Client: The target is a HepT family RNase toxin from a bacterial type VII toxin-antitoxin system: MKRVLLNKIESIERCVKRIDDIYEGDIEKLNDYLYQDAIVLNIQRACQQSIDLSMYLCSKLGLGIPKDSRDSFRLLKSKGILTENTSNLMEKMVGFRNVVIHEYQDVELEVIKFIVKKGSKDFLTYTREILSYLKNLEEKEN

My starting nanobody is: DVQLVESGGGLVQPGGSLRLSCAASESILRSKGMAWYRQGPGEQRELVAVIFSGGSTDYADSVKGRFTISRDNAKNMVYLLMSNLRPEDTAVYYCNRGRNGPWGQGTQVTVSS

Co-folded model of the target and the binder:
Amino acid sequence: MKRVLLNKIESIERCVKRIDDIYEGDIEKLNDYLYQDAIVLNIQRACQQSIDLSMYLCSKLGLGIPKDSRDSFRLLKSKGILTENTSNLMEKMVGFRNVVIHEYQDVELEVIKFIVKKGSKDFLTYTREILSYLKNLEEKEN
Amino acid sequence: DVQLVESGGGLVQPGGSLRLSCAASESILRSKGMAWYRQGPGEQRELVAVIFSGGSTDYADSVKGRFTISRDNAKNMVYLLMSNLRPEDTAVYYCNRGRNGPWGQGTQVTVSS
Repeated sequence: MKRVLLNKIESIERCVKRIDDIYEGDIEKLNDYLYQDAIVLNIQRACQQSIDLSMYLCSKLGLGIPKDSRDSFRLLKSKGILTENTSNLMEKMVGFRNVVIHEYQDVELEVIKFIVKKGSKDFLTYTREILSYLKNLEEKEN
Repeated sequence: DVQLVESGGGLVQPGGSLRLSCAASESILRSKGMAWYRQGPGEQRELVAVIFSGGSTDYADSVKGRFTISRDNAKNMVYLLMSNLRPEDTAVYYCNRGRNGPWGQGTQVTVSS
């Protein structure tokens, strides 16, 4: 369990780092559709990896079968693994991923800017809460 | 104002390889990146690979490890080397600077036995 979770966390954090590397803090790069497309790719990847992690953890803890991707975060919140704020932000990210899947051509610049400035940090808050859970498990087992 | 011409597509068997080429005007490759997109039957156009002006690259998960984007700035060319092709790689392939730019005719890749 621990090694699988750590690998998934590292994957999510690489996606967030990649988003930052693409635009290098220069928000004017986001006016270029090439940069937008590469950033959207990495946001979608981070979303999917976060869903996969939450689904894996729900399964390992026996929390039931999530009804959908968003429910996986809610189940972790109900177990006290995620805060309510983090669960809500991750559910919003699933909404964005669903728009990308269906309406890729219509993804709006202002949504991309919001995610780059603020929303990408929500992935890191998510991974930190999962890491905190893992650390607490190790302390109990020792 | 940038003309992009795709070539190198064809019919290939599963497991085969192709190299796609994108010819661009002289001024674009020095200051801009380029990307390859593809559109399969009945699907939306999707990003496949990108190369930035600094030389860094990124790939869709579906092609990572099988496809390689590269460029030759002296020739104003961008390439997509496709290896270990699968039937699901069947699509029209386009090069462009982003999803909303003007699109060329593309080049058809068909992976079939």

How does it sit?

Consultant: All structures and binding effects here are model predictions, untested by assay. Numbering runs sequentially along each chain, without an antibody scheme.

The nanobody lies against a mostly helical surface. In CDR2, V50 and F52 cover target L34, while D58 pairs with target R18 and R45. Framework Y37 and CDR3's R99 both bond to target D37. Each design is compared with the parent, the best so far.

Client: What does D58W do?

Consultant: It ranks far lower, with no reliable pose. The aspartate forms salt bridges with target R18 and R45 and a hydrogen bond to N42. A bulky, neutral tryptophan probably cannot satisfy that charged patch.

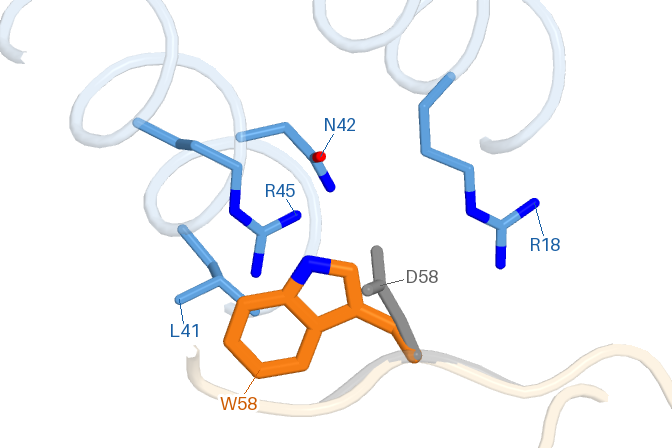
D58W laid onto the parent's pose near target R18, N42 and R45, with the old side chain gray, the new orange and target residues blue. Here and below, any dashes link polar atoms that lie close in one sampled model; the description keeps to bonds found in a majority of the models.

Client: And S56D, also in CDR2?

Consultant: The modelled interface improves, making this the parent. Serine only grazes target R18, whereas aspartate forms a salt bridge with it, the likely source of the gain.

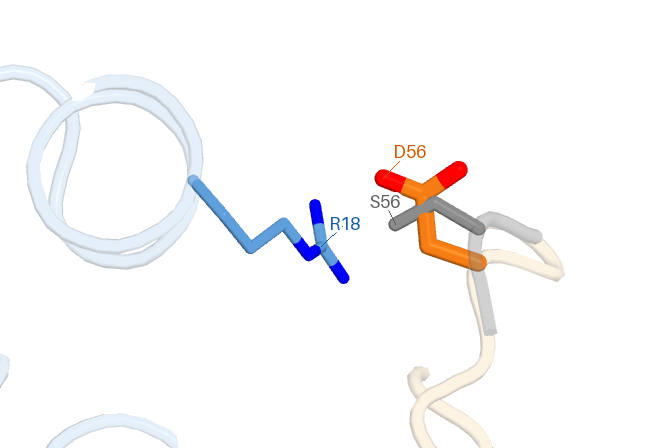
S56D beside target R18.

Client: What about R97K/R99L in CDR3?

Consultant: The interface deteriorates sharply, and no dependable pose emerges. In the parent, R97 bonds backbone to backbone with target L34, and R99 contacts target Y33, Q36, D37 and Y104. Leucine cannot reproduce R99's polar bonds, but the two changes' effects can't be separated.

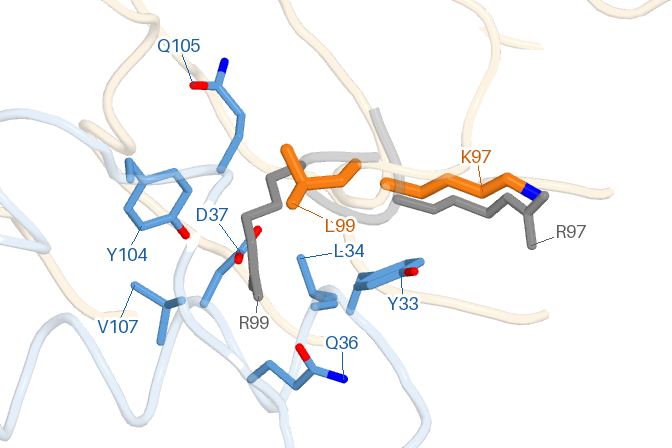
R97K/R99L near target Y33, L34, Q36 and D37.

Client: How does R99S/N100D fare?

Consultant: It ranks lower. Serine still hydrogen-bonds to target D37 but gives up the salt bridge and packing. D100 rests on target Y33 as asparagine does, and binder R97 loses its backbone bond. Either change could be responsible.

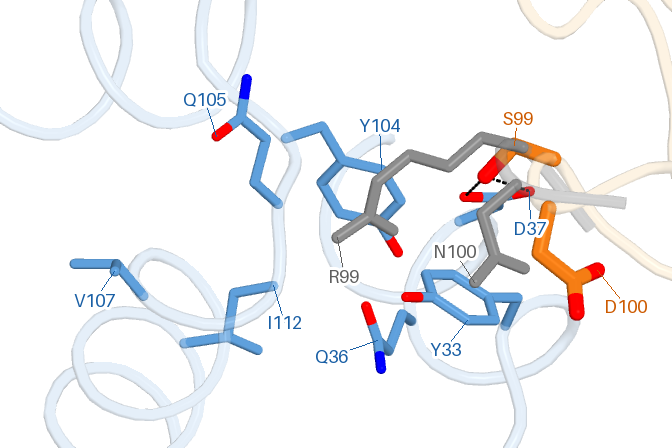
R99S/N100D near target Y33, Q36 and D37.

Client: Suppose we make F52Y in CDR2?

Consultant: The modelled interface deteriorates. Phenylalanine lies against target I22, L34, Y35 and A38; tyrosine leaves L34 and Y35 and meets R18. The added hydroxyl may suit this hydrophobic patch poorly. Binder K32 also loses its salt bridge to target D32.

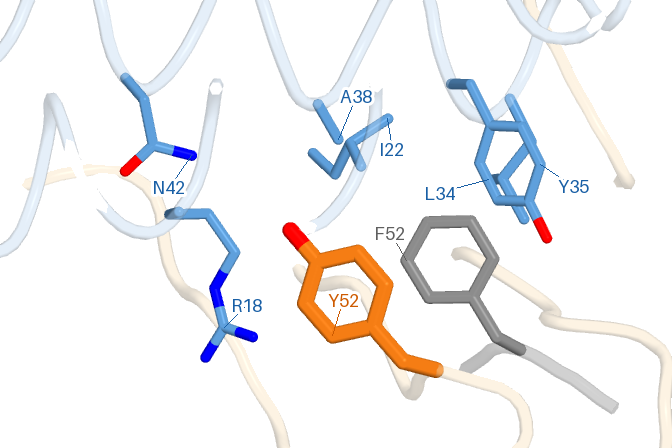
F52Y among target R18, I22, L34, Y35 and A38.

Client: And G33A in CDR1?

Consultant: That ranks much lower. Glycine hardly reaches target L34, while alanine presses on L34 and Y35. However, binder F52 loses L34, and binder L47 loses target L41. I infer that the methyl competes with F52 for space.

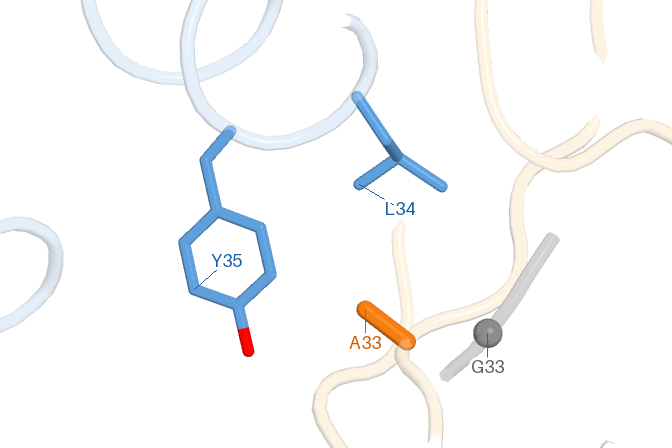
G33A beside target L34 and Y35.

Client: What happens with V50Y/R99N?

Consultant: It ranks below the parent. In CDR2, tyrosine trades valine's contact with target L34 for A38 and L41. Of R99's contacts, asparagine keeps only a backbone bond to target D37. Weaker coverage of L34 may matter, though neither change is isolated.

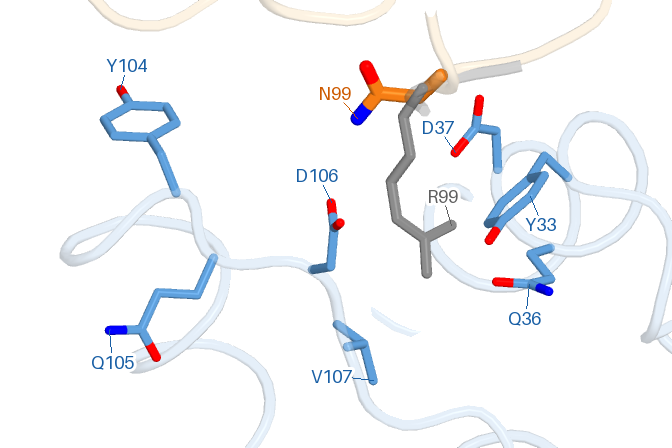
R99N near target Y33, Q36, D37 and Y104.

Client: What of G98P in CDR3?

Consultant: The interface deteriorates badly, leaving no trustworthy pose. Glycine skims target Y33, L34 and D37. Proline restricts the backbone and removes its amide hydrogen, which may prevent the loop from taking the shape it needs.

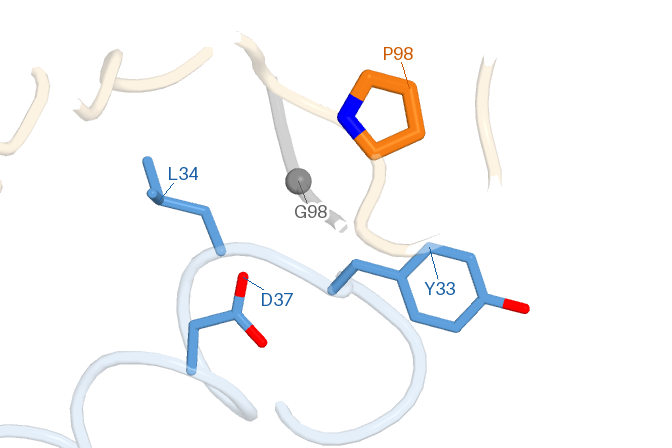
G98P near target Y33, L34 and D37.

Client: How about Y59I in CDR2?

Consultant: It ranks higher and becomes the parent, retaining D56. Both residues bond to target R45 through their backbone, so the direct contact doesn't explain the gain. Neighbouring D58 regains a hydrogen bond to target N42, perhaps because the strand sits better.

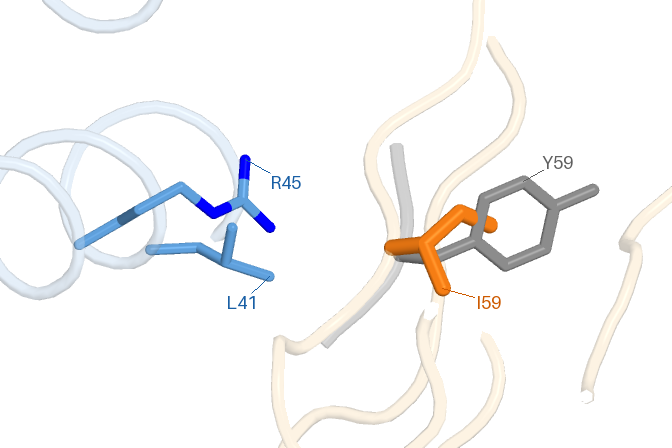
Y59I near target L41 and R45.

Client: On that parent, what does F52Y/R99S give?

Consultant: A lower ranking. Tyrosine again leaves target L34 and Y35 for R18 and I22, and serine retains only hydrogen bonds to target D37. The tyrosine is a suspect given its earlier showing, but this pair cannot settle that.

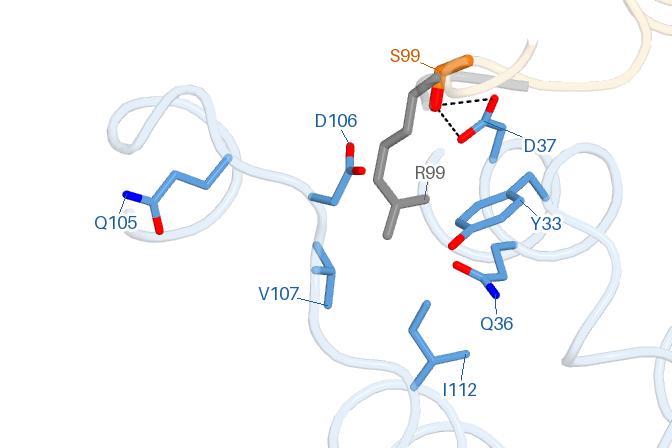
R99S near target Y33, Q36 and D37.

Client: And N100D alone?

Consultant: The modelled interface deteriorates. Both side chains lie on target Y33, but adjacent R99 loses hydrogen bonds involving target D37 and V107. The new negative charge may unsettle CDR3 beside an already acidic stretch of target.

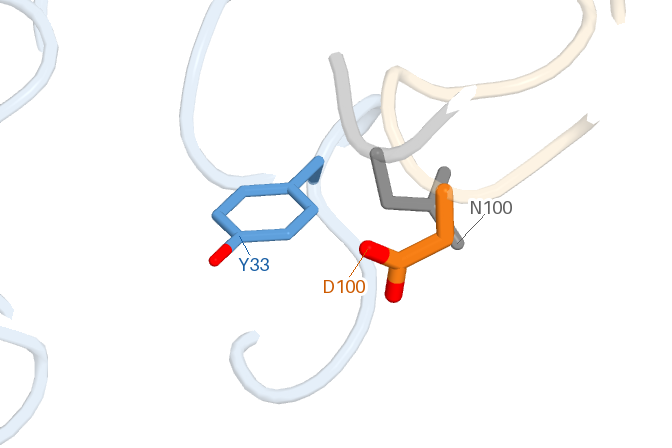
N100D beside target Y33, with the old binder laid onto the new pose.

Client: What about F52Y alone, now that I59 is present?

Consultant: It ranks lower here too. The ring again abandons target L34 and Y35, and binder K32 loses target D32. The repetition suggests that the hydroxyl itself fits poorly.

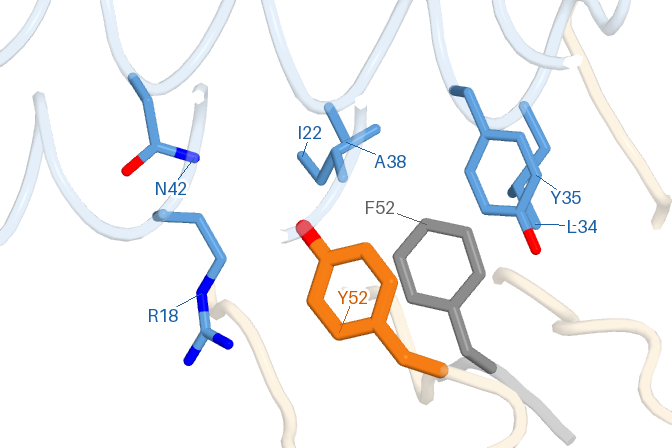
F52Y near target R18, I22, L34, Y35 and A38.

Client: How does S31I/R99S compare?

Consultant: It ranks about level, so the parent stays. Binder position 31, in CDR1, has no lasting target contact either way. S99 keeps hydrogen bonds to target D37 while shedding arginine's other contacts. Those look dispensable, unless I31 compensates indirectly.

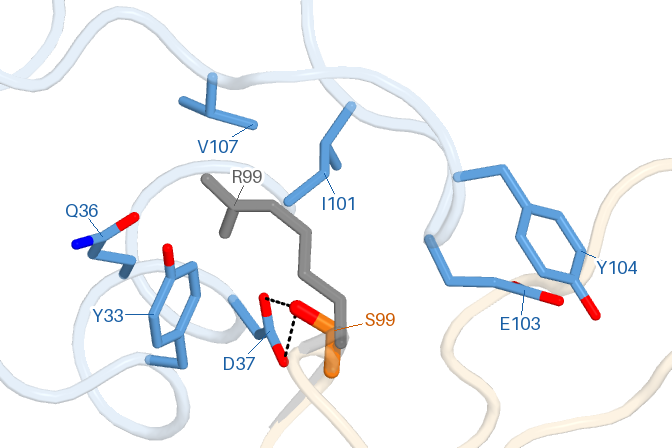
R99S near target Y33, D37 and Y104.

Client: And L29F in CDR1?

Consultant: The modelled interface is essentially unchanged, and L29 stays. Neither side chain consistently touches the target, so the ring probably has nothing to contribute.

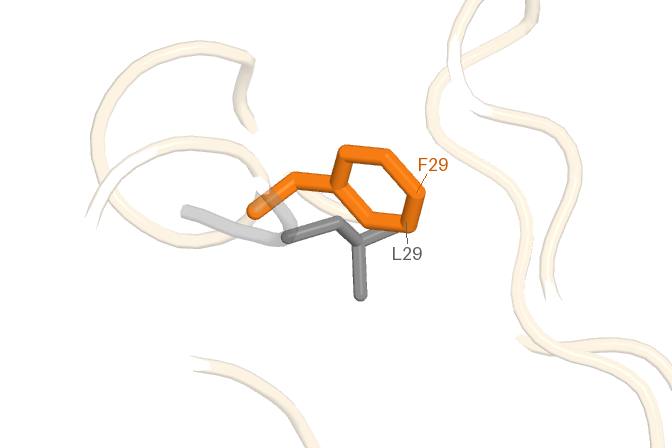
L29F, with no target residue close enough to draw.

Client: What does G33L/F52I do?

Consultant: The modelled interface improves, and this becomes the parent. The pose shifts: L33 covers target I22, L34 and Y35, far more than glycine reaches, while I52 moves from phenylalanine's patch to target R18 and I22. Binder K32 swaps its salt bridge from target D32 to D21. The smaller residue at 52 plausibly makes room at 33, which would fit alanine's trouble beside F52.

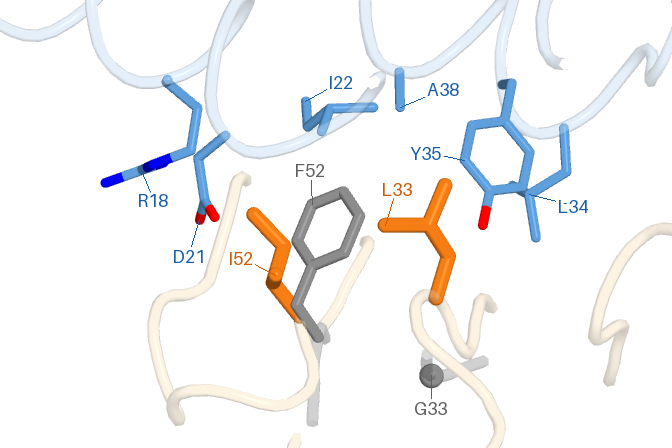
G33L/F52I near target R18, I22, L34 and Y35, with the old binder laid onto the new pose.

Client: What about R97K by itself?

Consultant: It ranks much the same, so R97 stays. Either residue just brushes target L34, and both are positive. Since the pose has moved, this doesn't establish which change hurt R97K/R99L.

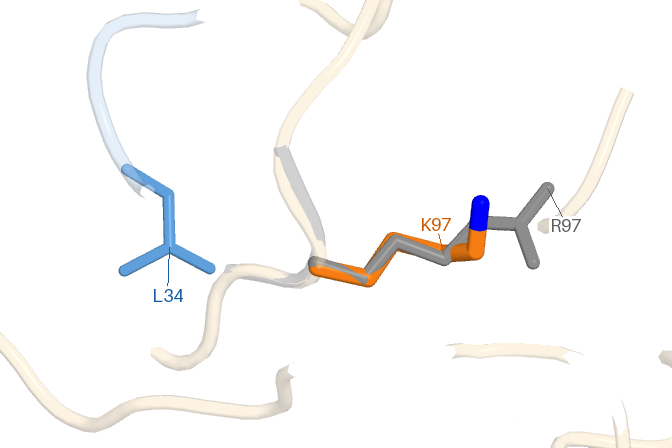
R97K beside target L34.

Client: And T57Y/N100R?

Consultant: It ranks far lower. In CDR2, Y57 gains a backbone bond to target R18, which threonine scarcely touches. R100 keeps asparagine's bond to the backbone of target N31 but loses both bonding and packing with Y33. The pose shifts, and binder K32 and L33 lose target I22. Either larger side chain might be displacing the nanobody.

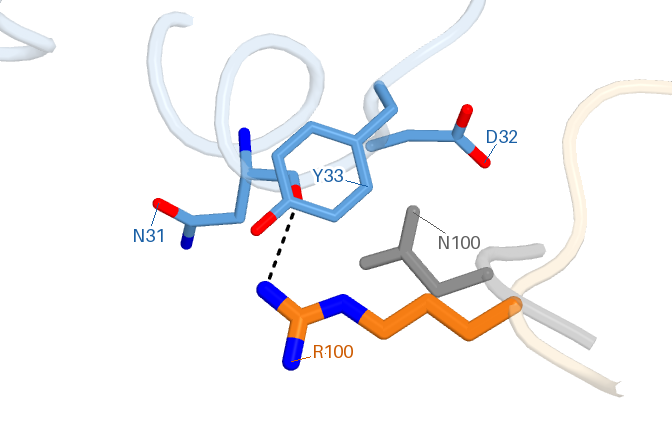
N100R near target N31, D32 and Y33.

Client: What happens with I52F, keeping L33?

Consultant: The modelled interface deteriorates greatly. Phenylalanine touches target R18 and I22 just as isoleucine does, but binder L33 loses I22 and K32 loses its salt bridge to target D21. So I52 matters alongside L33, probably because the ring crowds the leucine.

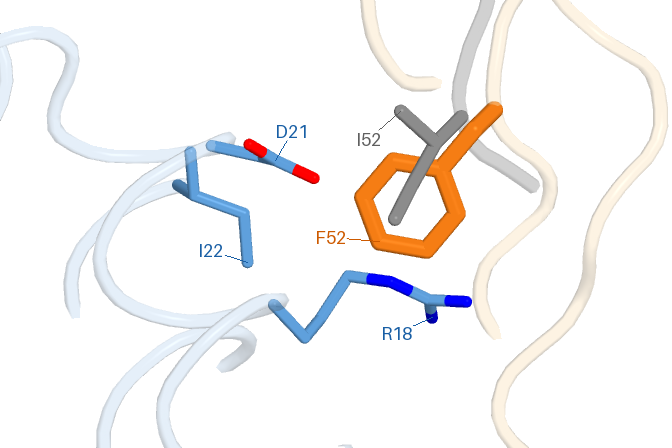
I52F near target R18, D21 and I22.

Client: Which design comes out best overall?

Consultant: The one carrying G33L/F52I/S56D/Y59I, which ranks far above the start and has a confidently predicted interface: DVQLVESGGGLVQPGGSLRLSCAASESILRSKLMAWYRQGPGEQRELVAVIISGGDTDIADSVKGRFTISRDNAKNMVYLLMSNLRPEDTAVYYCNRGRNGPWGQGTQVTVSS

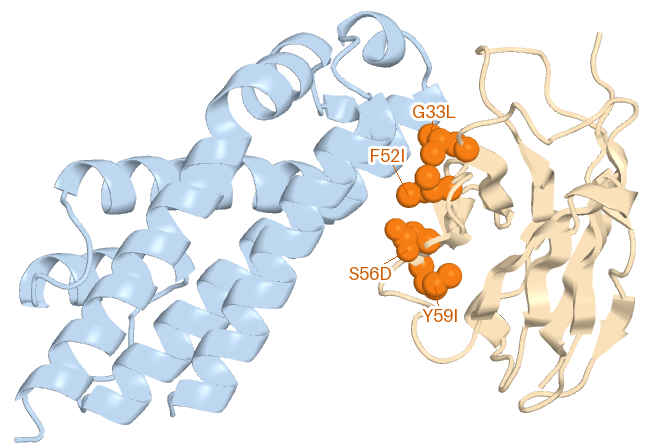
The final complex, with the target pale blue, the binder pale orange and side chains that differ from the start as orange spheres.

Client: What does this target want from a binder?

Consultant: The predictions favor hydrophobic cover for target I22, L34 and Y35, with binder positions 33 and 52 sized together: leucine with isoleucine ranks best. Around that, they favor complementary charges, with binder D56 and D58 at target R18, binder D61 at target R45, and binder K32 at target D21 and E24. Binder Y37 bonds to target D37, and isoleucine is preferred to tyrosine at binder 59. In CDR3, they favor keeping G98 and N100, the latter bonding to the backbone of target N31 and Y33.

On the binder, they argue against tryptophan at 58, tyrosine at 52, proline at 98, aspartate at 100, and alanine or leucine at 33 alongside F52. Positions 29 and 97 look more tolerant, though each is tested alone with only one replacement.